Engineer: The target is the GxxExxY protein from Microbacteriaceae.

Target sequence: MVATESPLEGPLDDVVDRVLLERTLAPTFAHQATDVLRMSIRREAAMVLRLTQHLESLGHEVVRNRITPAGSAFSLYTDVFDASESVLYEAKSVADRASSRLAVGQLLDYKRYMSDNVRLSAYLPGRPSGDLPRLFDSTGIGLSYEEGRAISLAFER

Starting minibinder sequence: SIPEEIMMTFKLVSKGQKNWTEEEAKKVVRNFLEVVLMTGDKDFLLQFKAEVKSLGYEEFLNN

Predicted complex (target, then binder):
């Protein structure tokens, strides 16, 4: 089926089309709101604390990794590493495509420096909608999230 | 983590730097510096300062 359209639903199968190159729109400079970043910092810190407390209530050892690549003057810091289960969690304050993509990229980057047995999971403030759960399925990266007071953890072996 | 998101956002915003006035450049650098300081991540702060220097705006990191 090349393209199946319904007013209220998408196609039955994924569709990839070729379209004309987009006419250039000048990037809107200075429209990235630092206020959004400030709020994201606060939200993520709270999420990290809740996940840490949850894992510690299960008796797990929870740490943060510092990764200093060879030749680098700078270190990378992970969010939450469950040392008891060898699971690295990357927290994001929004459950959208951009955050999901960034979490995947960050986790794969960090994984290069860690033991082969380390499992990876995103940690989101809700189950992402649409096609995004399939992103995590396709990468083998777990999809963990909060819903209200409940925490759902998933990671792939 | 938030540092990667901050740096990516800063780099996207700075793509337009060639069209900035000096005042615009200072405002952008100062606003992002404040956000970076909120993280409390000293290594990230040094990384951010190096990025600002590479753009030619090191003078806006002070005061």
């Amino acid at each position: 089926m090349v393209a199946t359209e319904s007013p209220l639903e998408g196609p039955l199968d994924d569709v990839v089309d070729r379209v004309l190159l987009e006419r250039t729109l000048a990037p809107t400079f200075a429209h990235q709101a630092t206020d959004v970043l400030r709020m994201s910092i606060r939200r993520e810190a709270a999420m990290v604390l809740r996940l840490t407390q949850h894992l510690e209530s299960l008796g797990h050892e929870v740490v943060r990794n510092r990764i200093t690549p060879a030749g680098s003057a700078f270190s990378l810091y992970t969010d939450v590493f469950d040392a008891s289960e060898s699971v690295l969690y990357e927290a994001k304050s929004v459950a959208d495509r951009a955050s999901s993509r960034l979490a995947v990229g960050q986790l794969l980057d960090y994984k290069r420096y860690m033991s082969d047995n380390v499992r990876l999971s995103a940690y989101l403030p809700g189950r992402p909608s649409g096609d995004l759960p399939r992103l995590f399925d396709s990468t083998g990266i777990g999809l963990s999230y909060e819903e209200g007071r409940a925490i759902s953890l998933a990671f792939e072996r | 983590s938030i540092p990667e998101e901050i740096m990516m956002t800063f780099k996207l915003v700075s793509k337009g730097q060639k069209n900035w006035t000096e005042e615009e450049a200072k405002k952008v650098v100062r606003n992002f510096l404040e956000v970076v300081l909120m993280t409390g991540d000293k290594d990230f702060l040094l990384q951010f300062k190096a990025e600002v220097k590479s753009l030619g705006y090191e003078e806006f990191l002070n005061n």

Analyst: Every structure and binding verdict here is a computed prediction, not a measurement.

Engineer: The first trial swaps binder leucine 12, which has no steady target contact, to phenylalanine. What's the verdict?

Analyst: Neutral, with predicted binding about the same. The ring reaches target Pro27, apparently to little effect. The starting design remains the reference, our best so far.

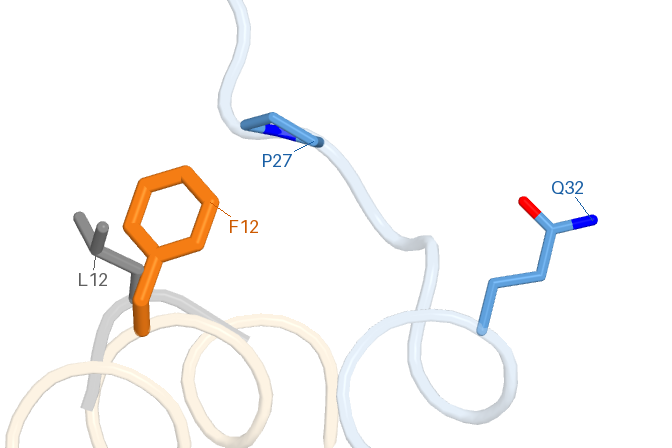
Binder leucine 12 to phenylalanine, with the old side chain gray, the new one orange, and target Pro27 and Gln32 blue. These views use one predicted model apiece and draw its polar contacts as dashes; the text follows the consensus of the predictions, so the two can differ.

Engineer: Next, binder isoleucine 2 to tyrosine, valine 35 to glycine and aspartate 41 to alanine. On the target, the isoleucine touches Ser40, Ile41 and Glu44, the valine Thr34, Leu37 and Arg38, and the aspartate Tyr77. Is that bad news?

Analyst: Yes, predicted binding is far weaker, with no reliable placement. Tyrosine may crowd the target helix, while glycine may cost packing and helix stability, but their effects can't be separated.

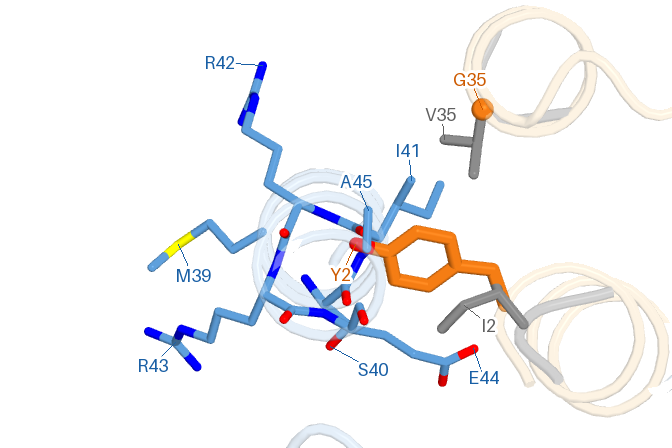
Binder isoleucine 2 to tyrosine and valine 35 to glycine, overlaid on the earlier pose beside target Ser40, Ile41 and Glu44.

Engineer: Up, down or flat for binder leucine 12 to glutamine, back at that uncommitted first-helix position?

Analyst: Flat, as modelled. Glutamine makes no lasting contact either, so the position seems tolerant in this design.

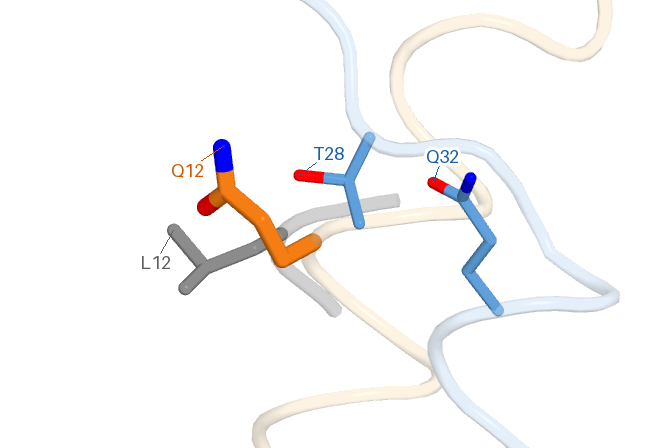
Binder leucine 12 to glutamine, near target Thr28 and Gln32.

Engineer: In the binder's second helix, Phe32 rests against target Thr34 and Leu37. What's the verdict on phenylalanine 32 to methionine?

Analyst: Unfavourable, with weaker predicted binding and an uncertain pose. A flexible chain probably fills that space less well than the ring.

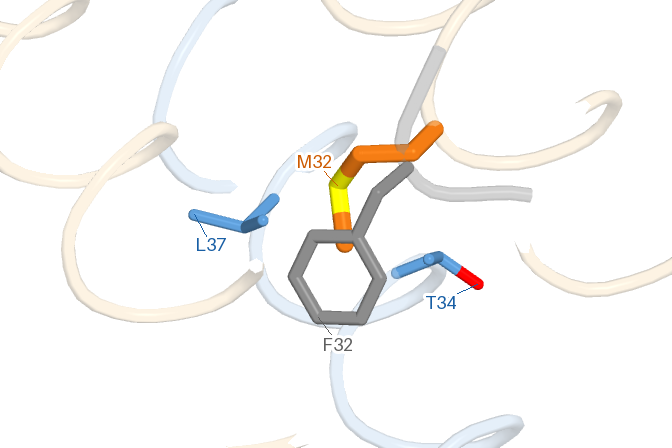
Binder phenylalanine 32 to methionine, with target Thr34 and Leu37.

Engineer: Is binder aspartate 41 to arginine bad news? That loop residue lies against target Tyr77.

Analyst: Neither good nor bad, by prediction. Arginine sits near the like charge of target Arg64, but perhaps solvent softens the repulsion.

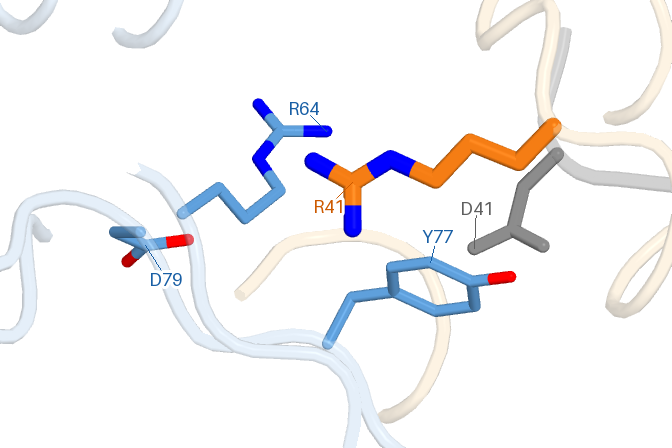
Binder aspartate 41 to arginine, with target Arg64, Tyr77 and Asp79.

Engineer: Val13, in the binder's first helix, touches target Ala30. Up, down or flat for valine 13 to lysine?

Analyst: Down in predicted binding, with no dependable pose. This nonpolar patch probably accommodates a charge poorly.

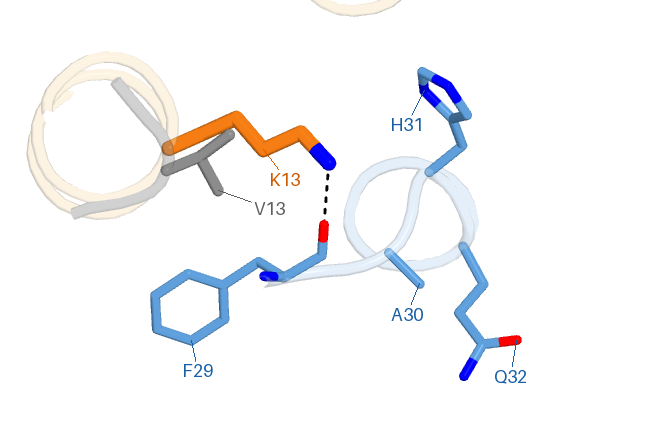
Binder valine 13 to lysine, near target Phe29 and Ala30.

Engineer: What's the verdict on binder phenylalanine 32 to tyrosine, again over target Thr34 and Leu37?

Analyst: Unfavourable: binding is expected to weaken, and the placement is unclear. The hydroxyl may be costly to bury. Alongside methionine, this suggests a preference for a plain aromatic ring.

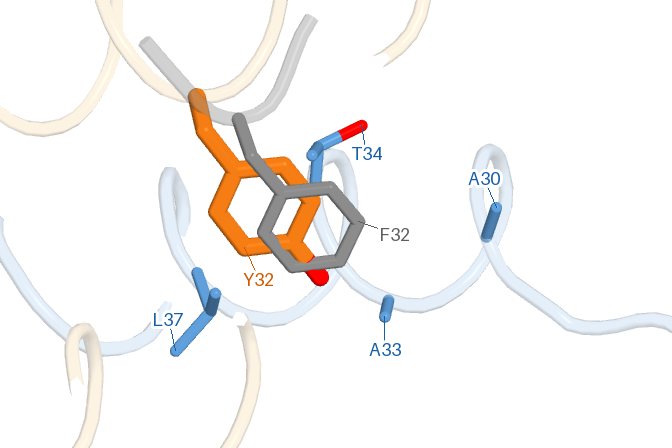
Binder phenylalanine 32 to tyrosine, with target Ala30, Ala33, Thr34 and Leu37.

Engineer: Binder Ile6 contacts target Leu37 from the first helix. Is isoleucine 6 to valine bad news?

Analyst: No, predicted binding holds about level. Valine still reaches that leucine, so the extra carbon seems dispensable. Binder Glu4 also comes near the like charge of target Asp109.

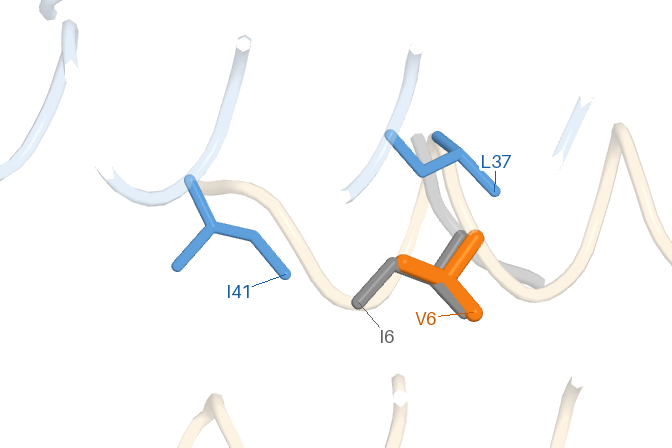
Binder isoleucine 6 to valine, with target Leu37 and Ile41.

Engineer: Binder Glu34, in the second helix, forms a salt bridge with target Arg38. Up, down or flat for glutamate 34 to valine?

Analyst: Down, the prediction says, and no convincing pose emerges. Losing the charge pair is a likely cause, and valine also suits helices less well.

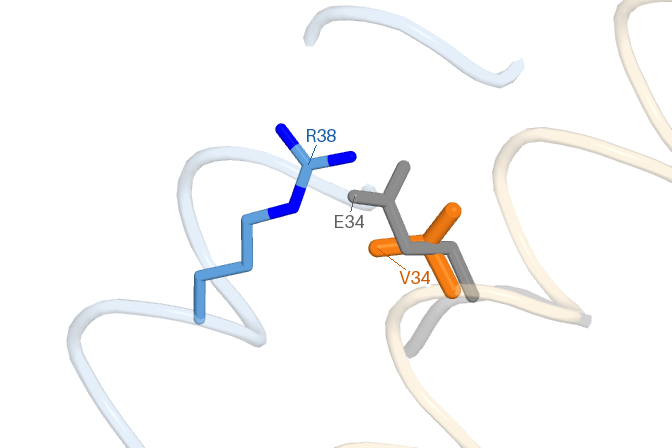
Binder glutamate 34 to valine, with target Arg38.

Engineer: What's the verdict on binder valine 13 to phenylalanine, at the contact with target Ala30?

Analyst: Favourable: predicted binding improves, and this becomes the reference. The ring touches target Leu25, Ala26, Pro27, Phe29, Ala30 and Ala33, apparently filling a nonpolar patch that valine only borders. Binder Leu12 gains packing and a backbone hydrogen bond with target Leu25, and binder Trp20 meets target Pro27, though binder Val35 leaves target Leu37.

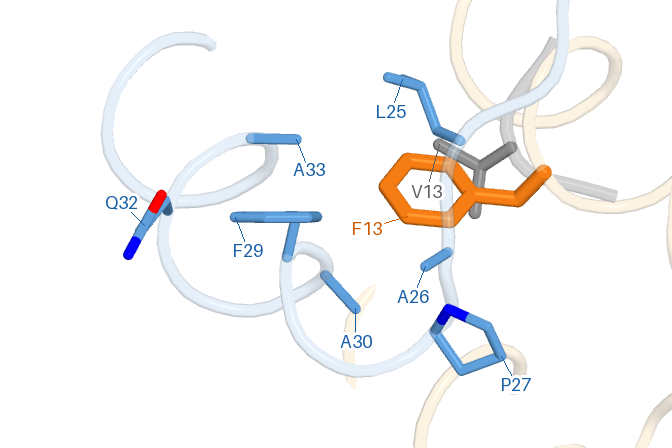
Binder valine 13 to phenylalanine, among target Leu25, Ala26, Pro27, Phe29, Ala30 and Ala33.

Engineer: The binder's third helix takes glutamine 47 to glutamate and glutamate 51 to tyrosine. The original glutamine touches target Phe74, while position 51 has no steady partner. Bad news?

Analyst: No, good news for predicted binding, and both enter the reference. Binder Glu47 forms a salt bridge with target Arg66 and hydrogen bonds with target Ser75 and Tyr77. Both new residues lie against target Phe74. Charge pairing and aromatic packing could each contribute.

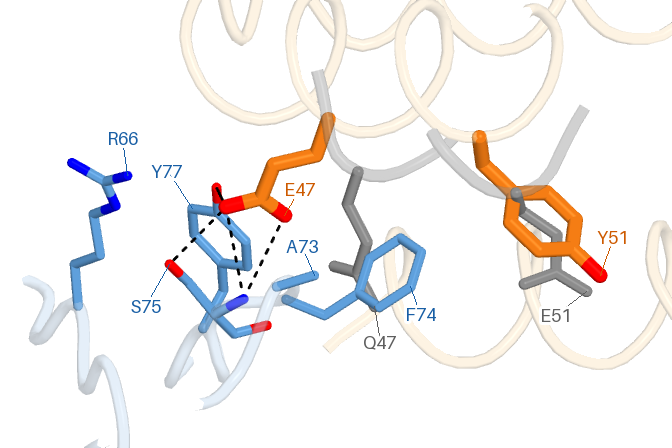
Binder glutamine 47 to glutamate and glutamate 51 to tyrosine, with target Arg66, Phe74, Ser75 and Tyr77.

Engineer: Binder Lys11 grazes target Phe74 from the first helix. Up, down or flat for lysine 11 to methionine?

Analyst: Flat in the prediction, so the reference stands. Methionine settles against that ring, but the contact alone seems to add little.

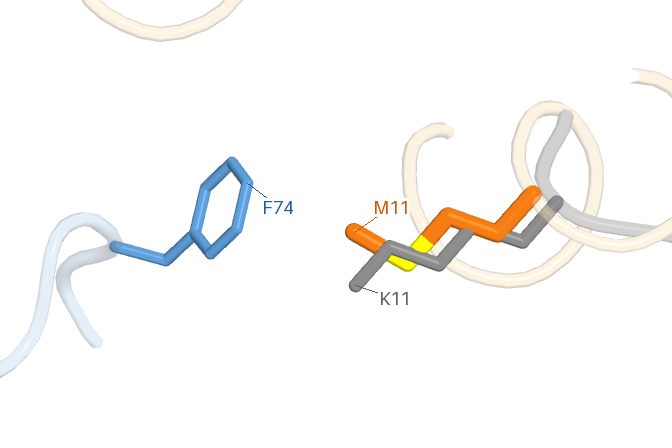
Binder lysine 11 to methionine, with target Phe74.

Engineer: Now binder phenylalanine 13 to valine, valine 28 to threonine and asparagine 31 to glutamate. On the target, the ring covers the Leu25 patch, the valine touches Pro27, and the asparagine hydrogen bonds to His31 and Thr34. What's the verdict?

Analyst: Unfavourable, with far weaker predicted binding. Binder Val13 retains only target Ala30, the other two make glancing contacts, and binder Leu12 loses target Leu25. Removing the ring probably hurts, given its earlier benefit, but the other swaps may too.

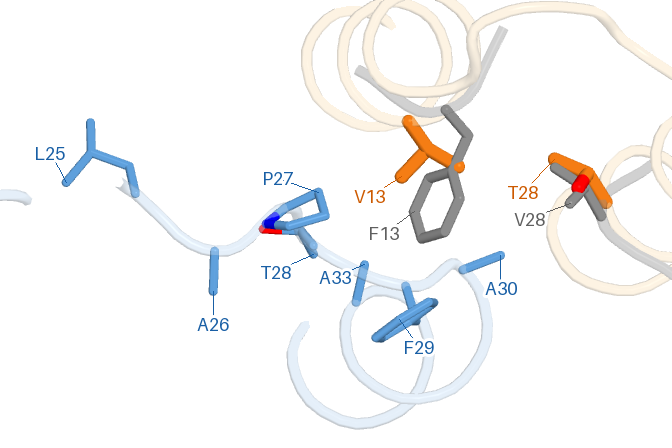
Binder phenylalanine 13 to valine and valine 28 to threonine, with target Leu25, Pro27 and Ala30.

Engineer: Binder Phe44, in the third helix, meets target Tyr77 through packing and a backbone hydrogen bond. Is phenylalanine 44 to methionine bad news?

Analyst: Yes, modelled binding falls sharply. Methionine holds no steady contact, binder Ser1 loses hydrogen bonds to target Arg64 and Tyr77, and binder Pro3 leaves that tyrosine. The phenylalanine may organise this whole corner.

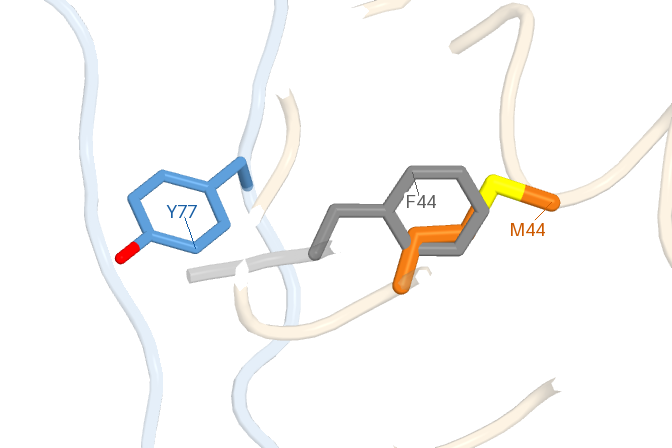
Binder phenylalanine 44 to methionine, with target Tyr77.

Engineer: Up, down or flat for binder threonine 9 to lysine, valine 28 to threonine and glutamate 47 to glutamine? Their present partners include target Leu37, Pro27 and Arg66, respectively.

Analyst: Far down in predicted binding, without a trustworthy pose. A charge beside the leucine and a lost salt bridge are plausible causes, though no swap is isolated.

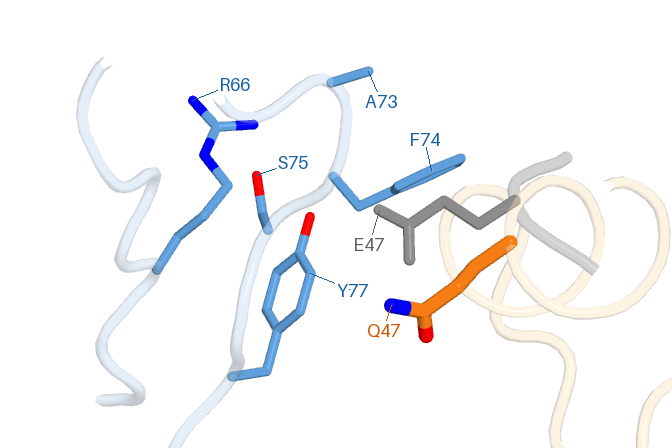
Binder glutamate 47 to glutamine, with target Arg66, Phe74, Ser75 and Tyr77.

Engineer: Binder Pro3, early in the first helix, leans on target Tyr77. What's the verdict on proline 3 to isoleucine?

Analyst: Favourable: computed binding improves, giving a new reference. Isoleucine keeps that contact, and binder Asp43 joins it. Binder Ser1 trades a hydrogen bond with target Arg64 for one with target Gln106. Isoleucine may fit the tyrosine better, but the contacts don't clearly explain the gain.

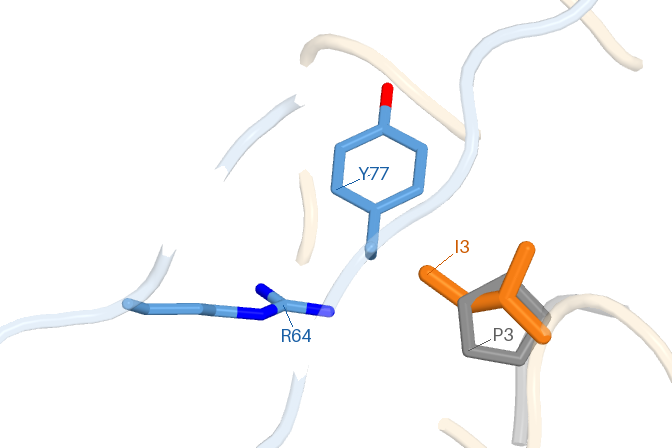
Binder proline 3 to isoleucine, with target Arg64 and Tyr77.

Engineer: Late in that helix, binder Gly16 brushes target Thr24. Is glycine 16 to serine bad news?

Analyst: Yes, predicted binding weakens. Serine only skims target Leu25, and binder Leu12 loses its backbone hydrogen bond there. That may outweigh a salt bridge regained between binder Glu34 and target Arg38.

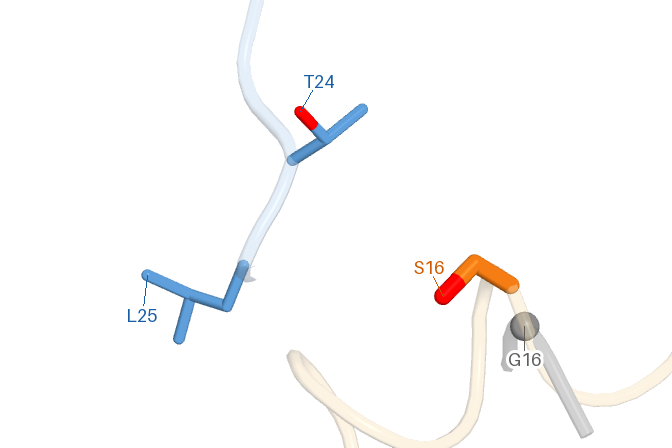
Binder glycine 16 to serine, with target Thr24 and Leu25.

Engineer: Up, down or flat for binder lysine 11 to methionine, glycine 16 to serine and glutamine 17 to phenylalanine? The lysine now rests on target Phe74, the glycine brushes target Thr24, and the glutamine lacks a steady partner.

Analyst: Up, by prediction, and all three are kept. Methionine contacts target Phe74, serine hydrogen bonds to the backbone of target Leu25, and binder Asn19 bonds to target Thr24. Binder Leu12 again loses its backbone bond, and the new phenylalanine has no steady target contact. Since neither methionine nor serine helps alone, the combination may reseat the helix end, but the credit can't be assigned.

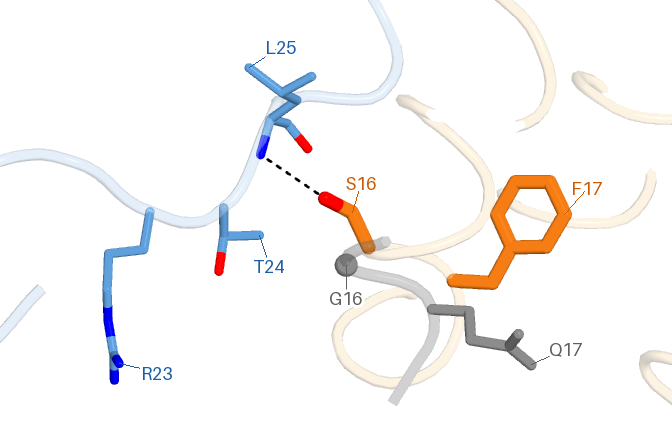
Binder glycine 16 to serine and glutamine 17 to phenylalanine, with target Arg23, Thr24 and Leu25.

Engineer: Which design is best overall?

Analyst: That one, carrying Ile3, Met11, Phe13, Ser16, Phe17, Glu47 and Tyr51. It is predicted to bind far better than the start, with a confidently modelled interface.

Final sequence: SIIEEIMMTFMLFSKSFKNWTEEEAKKVVRNFLEVVLMTGDKDFLLEFKAYVKSLGYEEFLNN

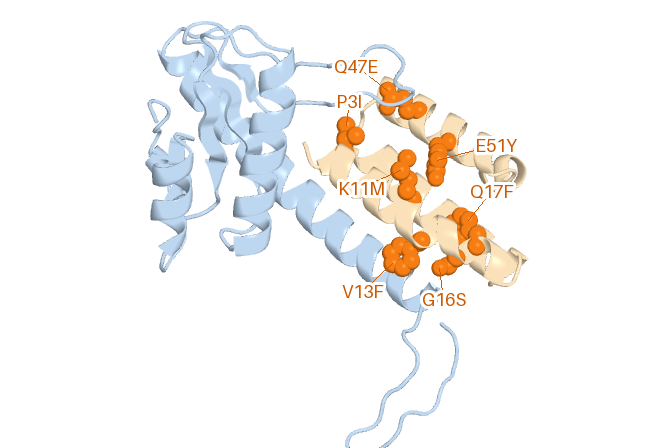
The final complex, with the target pale blue, the binder pale orange and side chains that differ from the start as orange spheres.

Engineer: What does this target want from a binder?

Analyst: The predictions favour phenylalanine at three binder positions: 13 on the target patch around Leu25 and Ala30, 32 against target Thr34 and Leu37, and 44 beside target Tyr77. They also favour isoleucine at binder position 3 and glutamate at 34, facing target Arg38. Binder Glu47, facing target Arg66, and Tyr51, on target Phe74, are supported as a pair, and binder Met11, Ser16 and Phe17 only as a group.

On the binder, they argue against lysine at 13, methionine at 32 or 44, tyrosine at 32, valine at 34, and serine at 16 alone. Positions 6, 12 and 41 tolerate the single swaps tried, without predicted gain.